The starting design was a nanobody (VHH) of 125 residues, modelled against a RimJ/RimL family N-acetyltransferase from Streptomyces, of which the sequence used may represent one domain. Binding effects and structures alike were predicted by computation, and none was measured.

Target sequence: MASGACRSLARWAFDDAGLFRLELGHRVNNPASCRVAGAAGFAVEGLQRQKLEYDGVRHDVETHARLATDPEPAEAGRPARPPAT

Starting nanobody: QVQLQESGGGLVQAGGSLRLSCAASGGTSSILSTGWFRQAPGKEREFVAASLAGVDSTYYADSVRGRFTISRDNAKNTVYLEMNSLKPEDTAVYYCAARTTLFLDHFDEDDYDFWGQGTQVTVSS

Folding the sequences together gives this model.
């Protein structure tokens, strides 16, 4: 998933669907997905040990979350705001 | 609570087409992804396609890419699977599934919170 789609889904979820908390996961060995999550404003929260299995190899999943009250991440050409803690 | 109801299955000859529907009801506002899985006789249930809520993003298993199209009608809370160029290998029970957590790089059935009861698709040669 591209970071633009992830940001758009979060905006829809907060503004239109009225959700407060969104959760997101990706494999630890997938740094591109980690960058997508970070660029979309999803803060790291934890690790799900050996949740997934591919080709006989198990992988950890890194978990992230974003809250409706978190600052909106930077769009193209604008400075990013840090996520709330 | 969320309920999913599939329809549109049936018997079709190889090379034919079918459109499956998945109507969602209940507290659907928390659903972030709706998709399709299938289970052929004697095989594990496998991912087919998924659509994200609120955005124009779709995902397909390699075995169906170019032949199947997932779409949605938000006014009807319905997701569709248009299946073209059907093969006998597509014979399976097709399940609609929905989840409330976003995953960027996998479509594991264990991450789906709600499931329909399934609809049979049979493709004869």
């Amino acid at each position: 998933m591209a970071s633009g789609a992830c940001r758009s889904l979060a905006r829809w979820a907060f503004d239109d669907a009225g959700l407060f908390r969104l959760e997101l996961g990706h494999r630890v060995n997938n740094p591109a997905s980690c960058r997508v999550a970070g660029a979309a404003g999803f803060a790291v929260e934890g690790l799900q040990r050996q949740k997934l299995e591919y080709d006989g190899v198990r992988h950890d999943v890194e978990t992230h979350a974003r809250l409706a009250t978190d600052p909106e991440p930077a769009e193209a050409g604008r400075p990013a705001r840090p996520p709330a803690t | 609570q969320v309920q999913l109801q599939e329809s549109g299955g049936g018997l079709v000859q190889a090379g034919g087409s079918l459109r499956l529907s998945c109507a969602a009801s209940g507290g659907t506002s928390s659903i972030l992804s709706t998709g399709w899985f299938r289970q052929a006789p004697g095989k594990e249930r496998e991912f087919v396609a998924a659509s994200l809520a609120g955005v124009d993003s779709t995902y397909y298993a390699d075995s169906v890419r170019g032949r199947f199209t997932i779409s949605r009608d938000n006014a009807k809370n319905t997701v569709y699977l248009e299946m073209n160029s059907l093969k006998p290998e597509d014979t399976a029970v097709y399940y609609c599934a929905a989840r409330t957590t976003l995953f960027l790089d996998h479509f594991d059935e264990d991450d789906y919170d709600f499931w329909g009861q399934g609809t049979q698709v049979t493709v004869s040669s």

Residues are numbered sequentially along each chain, without an antibody numbering scheme. CDR3 ran alongside a target strand, with binder Leu102 forming backbone hydrogen bonds to target Glu23 and Gly25, and binder Leu104 to Gly25. The Leu102 side chain lay against target Leu9 and Leu24, and that of Leu104 among target Met1, Leu24, Ser33 and Val36. Binder Asp105 and Asp111 formed salt bridges with target Arg27 and Lys51, respectively. CDR2 covered target Met1 and the helix bearing Ser8, Leu9 and Trp12, while Leu32 of CDR1 met target Leu22. Each nanobody mutant was compared with the parent sequence, the best design up to that point.

The mutant Ser30Gly + Leu32Arg + Leu104Met was a far poorer predicted binder. It could not be placed reliably on the target, so its contacts were unknown. A charge beside target Leu22, or a flexible methionine in the hydrophobic site of binder Leu104, may have been responsible.

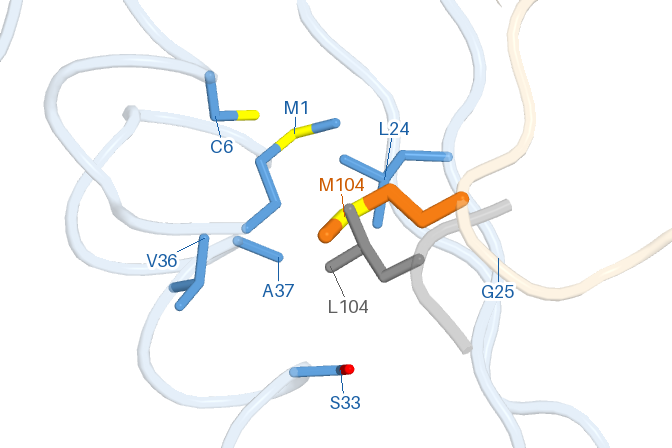
Leu104Met among target Met1, Leu24, Ser33 and Val36, with the old side chain in gray, the new one in orange and target residues in blue. Throughout, dashed lines are the polar contacts of just the one model drawn; a bond that most other predictions lack is treated as absent in the text.

Leu52Ala + Val55Tyr + Leu102Phe was also predicted to bind much worse, and no dependable complex emerged. All three original side chains had touched target Leu9. Shrinking one while making the others aromatic probably spoiled the fit around that helix.

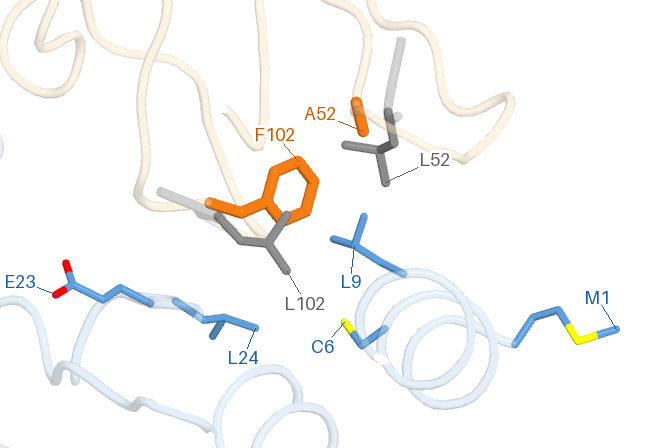
Leu102Phe and Leu52Ala near target Met1, Leu9 and Leu24.

Leu32Val + Asp105Gln was less likely to bind, by the model, and its placement was uncertain. Valine shortened the side chain facing target Leu22, and neutral glutamine could not reproduce the salt bridge to target Arg27. Either might have mattered.

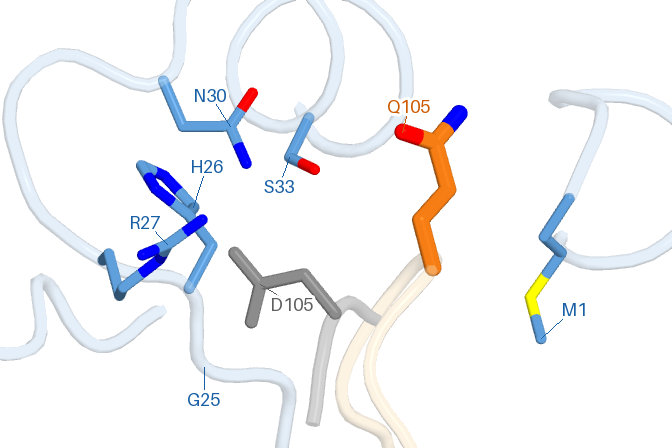
Asp105Gln near target His26, Arg27 and Asn30.

Ile31Phe + Phe103His left predicted binding essentially unchanged. Binder position 31 only grazed target Trp12 with either side chain. His103 brushed target Gly25 and Lys51, where phenylalanine had rested more fully on Gly25. The parent sequence was retained.

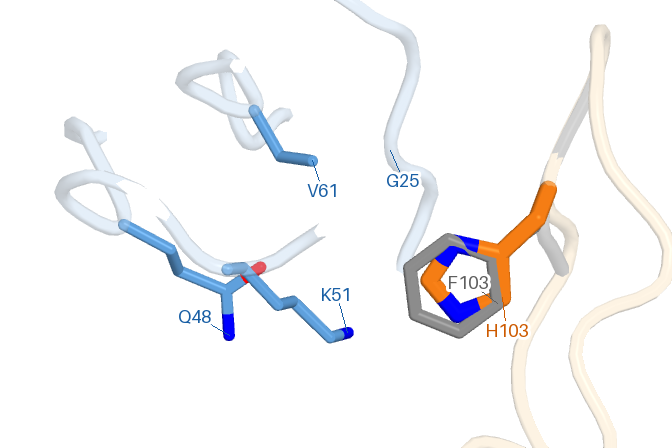
Phe103His beside target Gly25 and Lys51.

Ala53Tyr + Val55Thr was predicted to bind about as well as the parent sequence and was not adopted. Binder Tyr53 still met target Trp12, and Thr55, similar in shape to valine, still met target Ser8 and Leu9. This edge of the site apparently tolerated added bulk and polarity.

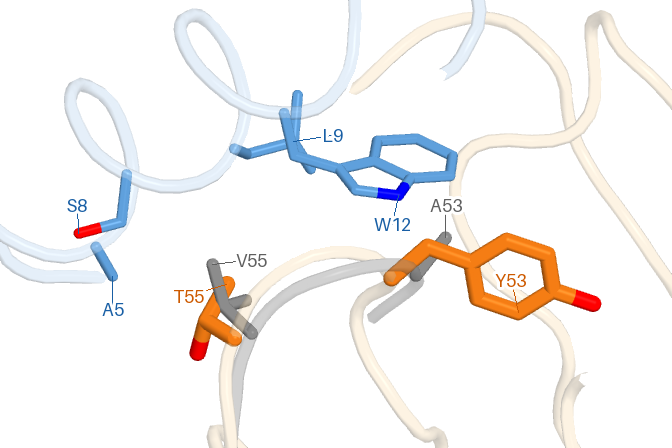
Val55Thr and Ala53Tyr against target Ser8, Leu9 and Trp12.

Ala53Gly + Thr101His + Leu104Phe was expected to reduce affinity sharply. Its binding geometry was unresolved. The mutations removed the methyl group facing target Trp12 and put rings on either side of binder Leu102, which may have crowded the strand pairing.

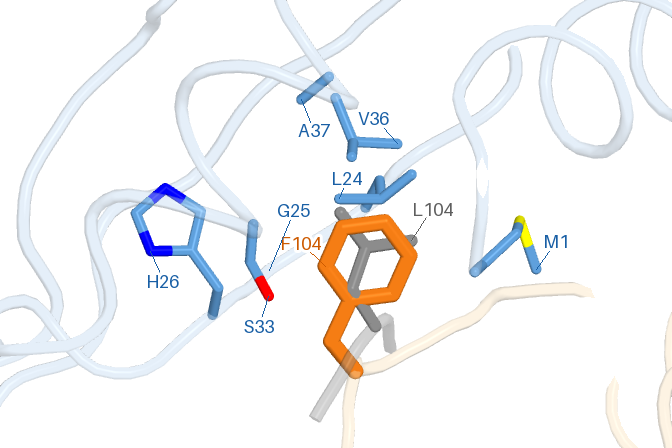
Leu104Phe near target Met1, Leu24, Ser33 and Val36.

Arg99Gln + Phe103Tyr was a better predicted binder and became the parent sequence. Binder position 99 made no lasting target contact before or after. Tyr103 stayed over target Gly25, reached Val61 and hydrogen bonded to Lys51, a bond unavailable to phenylalanine. Binder Thr101 also gained a hydrogen bond to target Glu23, although Leu102 lost contact with target Leu24. The new hydroxyl was a plausible cause, but this pair did not isolate it.

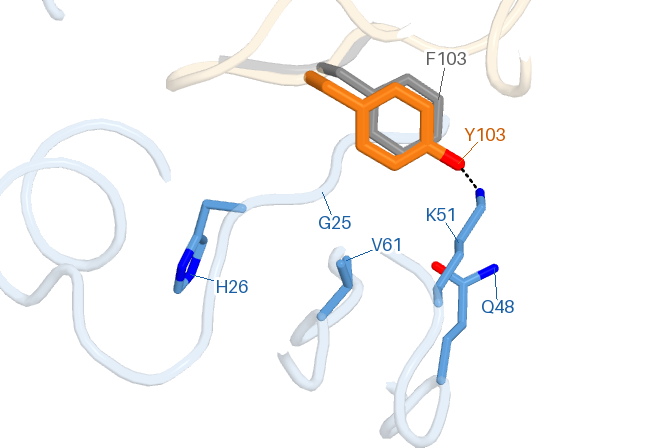
Phe103Tyr beside target Gly25, Lys51 and Val61.

Gly54Ala made no appreciable difference to predicted affinity and was not kept. The added CDR2 methyl group settled against target Trp12, but binder Leu32 and Leu52 lost contact with target Leu9, perhaps cancelling the gain.

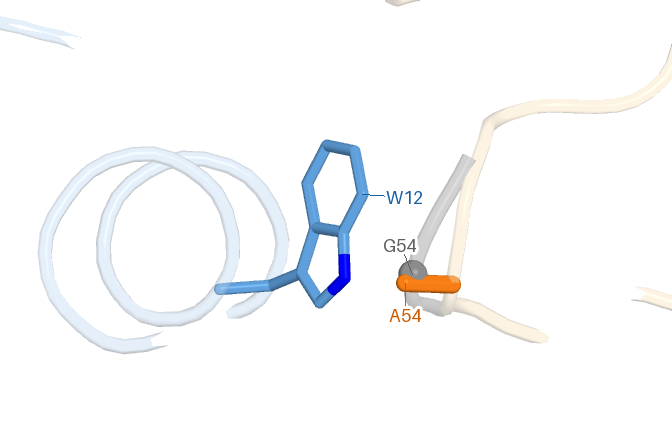
Gly54Ala beside target Trp12.

Ser57Thr + His106Ile + Asp108Val + Asp111Ser was predicted to bind better, and all four mutations were carried forward. Binder Thr57 sat closer against target Ala5, Val108 shifted from target Leu52 to Tyr54, and Ile106 left target Leu52 to graze Met1. Ser111 gave up the salt bridge to target Lys51, while binder Tyr103 now lay against that lysine and hydrogen bonded to target Gln48. Several contacts with target Leu9 lapsed. Valine may have suited the nonpolar surface around Tyr54 better than aspartate, although the contributions could not be separated.

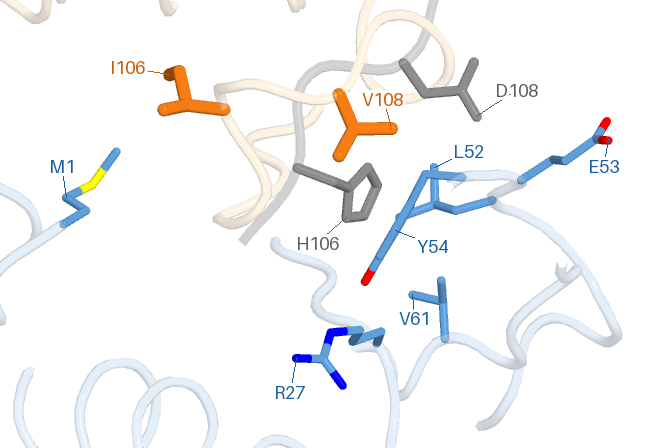
Asp108Val and His106Ile near target Met1, Leu52 and Tyr54.

With Leu104Tyr + Ser111Phe, the nanobody was far less likely to bind, by the model. Binder Tyr104 kept the backbone bond to target Gly25 and added a hydrogen bond to the Met1 backbone, but lost Leu24 and His26. Phe111 spread onto target Leu52 and Val61, while binder Tyr103 exchanged its bond to target Gln48 for one to Lys51, and Thr101 lost its bond to target Glu23. The larger rings seemed to disturb the existing fit.

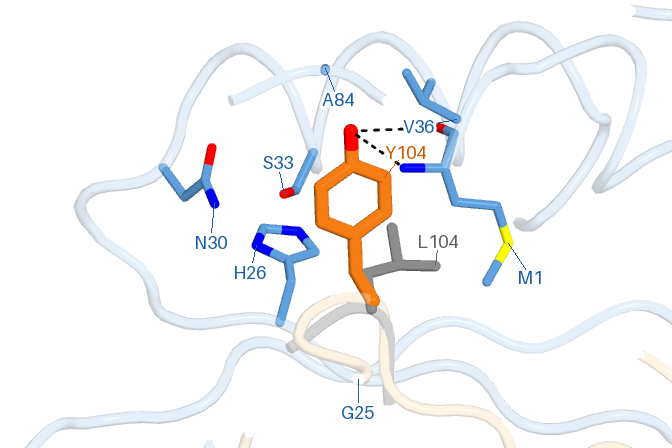
Leu104Tyr among target Met1, Gly25, Ser33 and Val36.

Ser30Arg + Phe107His + Glu109Ser was expected to enhance affinity and became the parent sequence. The contacts offered little explanation: binder Arg30 skimmed target Leu19 as serine had, His107 only brushed target Tyr54, and position 109 remained without a stable partner. An effect on overall charge or loop shape was possible.

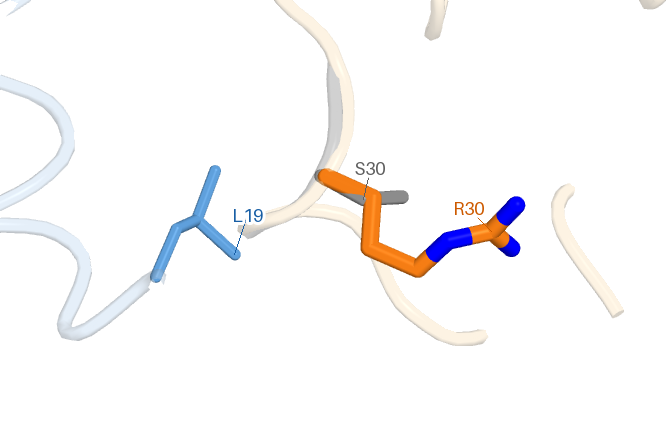
Ser30Arg near target Leu19.

The reversion Tyr103Phe was a poorer predicted binder. The ring still covered target Gly25 and Val61 and now touched target Leu52, but the hydrogen bond to Gln48 and the contact with Lys51 disappeared. Binder Asp105 and Val108 also came away from target Leu52. Since only a hydroxyl had been removed, this mutant supported its value at the polar margin of the site.

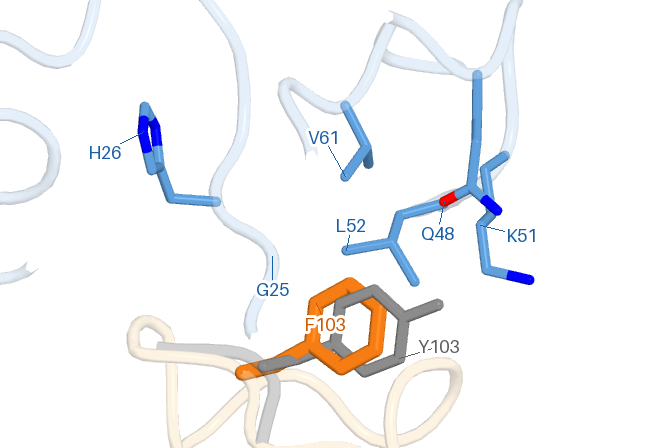
Tyr103Phe beside target Gly25, Gln48, Lys51 and Val61.

Ser33Ala + Val108Thr + Ser111Leu was predicted to bind far worse. Binder position 33 had no persistent target contact in either form. The more polar Thr108 kept target Tyr54 but lost Leu52, which binder Leu111 now contacted. Binder Tyr103 again traded its bond to target Gln48 for one to Lys51, and left Val61, suggesting that bulk at position 111 displaced it.

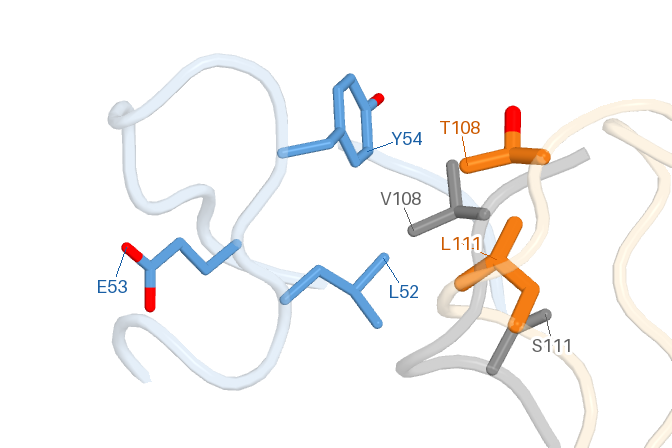
Val108Thr and Ser111Leu near target Leu52 and Tyr54.

Ile31Val + Leu52Asn + Tyr103Val + Leu104Phe was expected to reduce affinity. Binder Val31 remained marginal at target Trp12, Asn52 reached target Met1 and Leu9, and Phe104 added target Met1 and Cys6 to its neighbors. Val103, however, lost target Gln48, Lys51 and Val61 and scarcely reached Gly25. Losing the tyrosine probably contributed, as it had in the reversion.

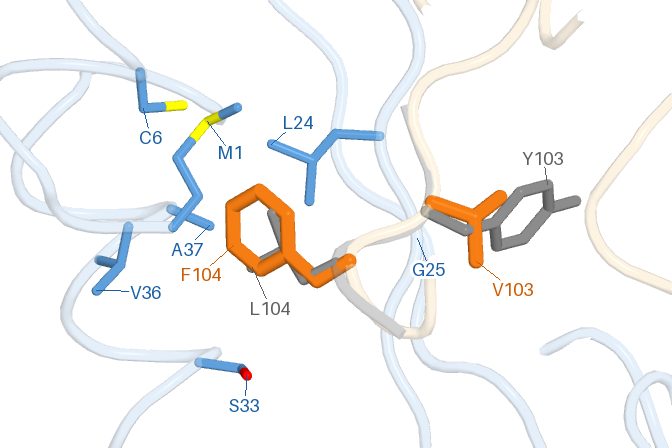
Leu104Phe and Tyr103Val near target Cys6, Leu24, Gly25 and Val36.

Ala53Pro + Thr101Gln + Leu102Ile + Leu104Ile was a much poorer predicted binder. Binder Pro53 touched target Leu9 as well as Trp12, and both isoleucines preserved the backbone pairing and met target Met1. Yet Ile104 lost target Val36, and Gln101 lost both the hydrogen bond to target Glu23 and the contact with Leu24. Hydrophobicity alone appeared insufficient here, with side-chain shape likely to matter too.

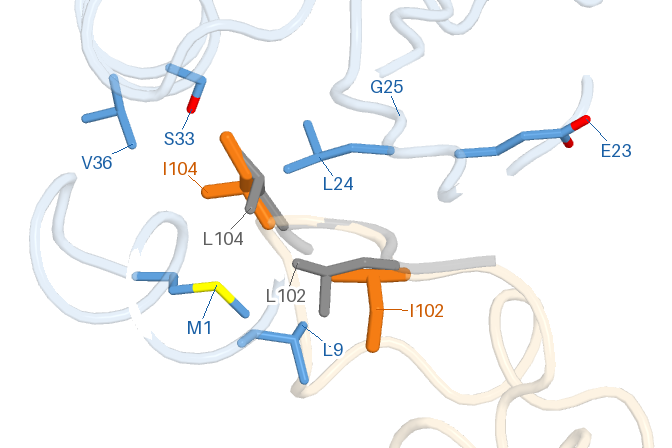
Leu104Ile and Leu102Ile near target Leu9, Leu24, Gly25 and Val36.

By the model, Ile31Tyr + Ala53Ser + Leu104Arg was much less likely to bind. Binder positions 31 and 53 met target Trp12 much as before. Arg104 hydrogen bonded to target Ser33 but abandoned Leu24 and Val36, and binder Asp105 lost its bond to the backbone of target Arg27. A charged group in a largely hydrophobic site was the likeliest cause.

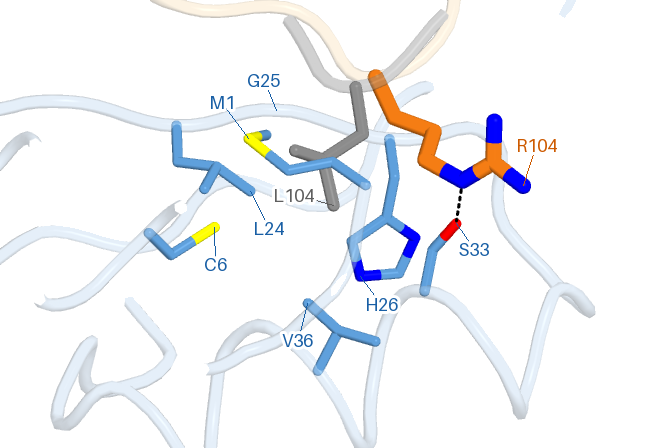
Leu104Arg among target Leu24, His26, Ser33 and Val36.

Ser29Asp + Asp110Asn was roughly neutral for predicted binding, and the parent sequence stood. Binder position 29 remained peripheral. Asp110 had formed a salt bridge with target Arg58 and a hydrogen bond to the Glu53 backbone, while lying near the like charge of Glu53. Asn110 lost all of these and made a backbone hydrogen bond with target Lys51, so attraction and repulsion may have been removed in similar measure.

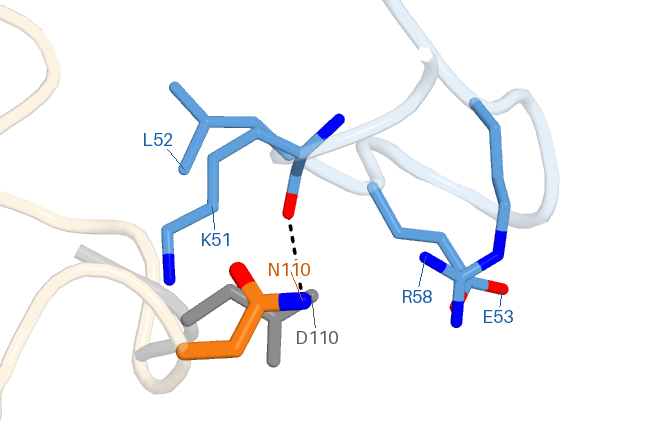
Asp110Asn near target Lys51, Glu53 and Arg58.

Val108Leu + Ser111Gln was predicted to bind worse. Binder Leu108 retained target Tyr54 but lost Leu52, against which Gln111 now lay. The hydrogen bonds from binder Tyr103 to target Gln48 and from Thr101 to target Glu23 were lost. As before, enlarging position 111 coincided with a disturbed Tyr103, although it was never enlarged alone.

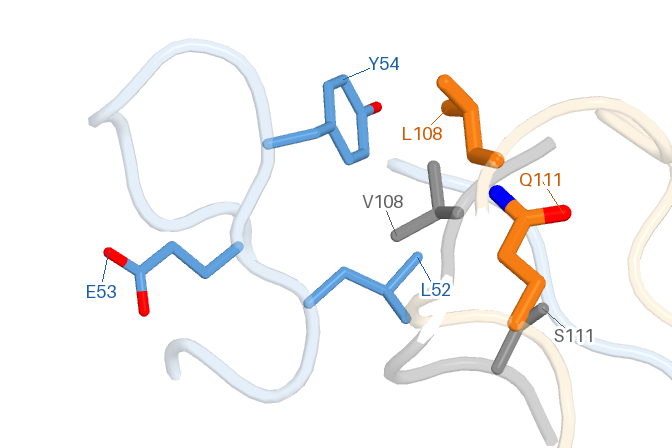
Val108Leu and Ser111Gln near target Leu52 and Tyr54.

Leu52Phe gave a better predicted binder and was retained. The binder's leucine had by then only grazed target Ala5, whereas phenylalanine lay against target Met1 and Leu9. Binder Val55 regained target Leu9, Leu102 regained target Leu24, and Tyr59 hydrogen bonded to the backbone of target Met1, while Thr57 left target Ala5. Asparagine had also reached Met1 and Leu9 in a poorer mutant, so the benefit probably lay in how fully the nonpolar ring filled this space.

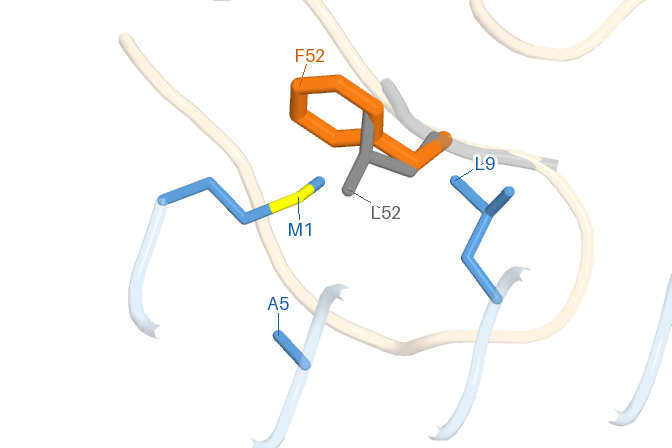
Leu52Phe near target Met1, Ala5 and Leu9.

This mutant was the best design overall, carrying Ser30Arg + Leu52Phe + Ser57Thr + Arg99Gln + Phe103Tyr + His106Ile + Phe107His + Asp108Val + Glu109Ser + Asp111Ser. It was predicted to bind far better than the starting design, and its interface was modelled with confidence.

Final nanobody: QVQLQESGGGLVQAGGSLRLSCAASGGTSRILSTGWFRQAPGKEREFVAASFAGVDTTYYADSVRGRFTISRDNAKNTVYLEMNSLKPEDTAVYYCAAQTTLYLDIHVSDSYDFWGQGTQVTVSS

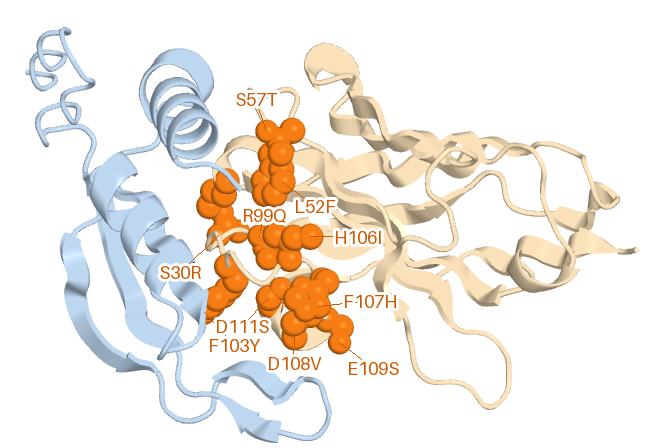
The final complex, with the target in pale blue, the binder in pale orange and side chains that differ from the starting design as orange spheres.

Taken together, the predictions favored a CDR3 paired through its backbone with target Glu23 and Gly25. Binder Thr101 supplied a hydrogen bond to target Glu23, and leucines at 102 and 104 covered the hydrophobic surface of target Leu9, Leu24 and Val36. The best-isolated preferences were tyrosine at binder position 103, with its hydroxyl near target Gln48 and Lys51, and phenylalanine at binder position 52, against target Met1 and Leu9. More tentatively, the predictions favored Asp105 by the backbone of target Arg27, a compact hydrophobic Val108 against target Leu52 and Tyr54, and a small serine at binder position 111.

The changes to avoid were removing the Tyr103 hydroxyl and, on the evidence of combined mutations only, enlarging Ser111 or replacing Thr101, Leu102 or Leu104. Aromatic, charged, flexible and β-branched substitutes for Leu104 all appeared only in poorer predicted binders. Extra contact with target Trp12 brought no evident gain, and new contacts elsewhere did not appear to compensate for disturbing the CDR3 core.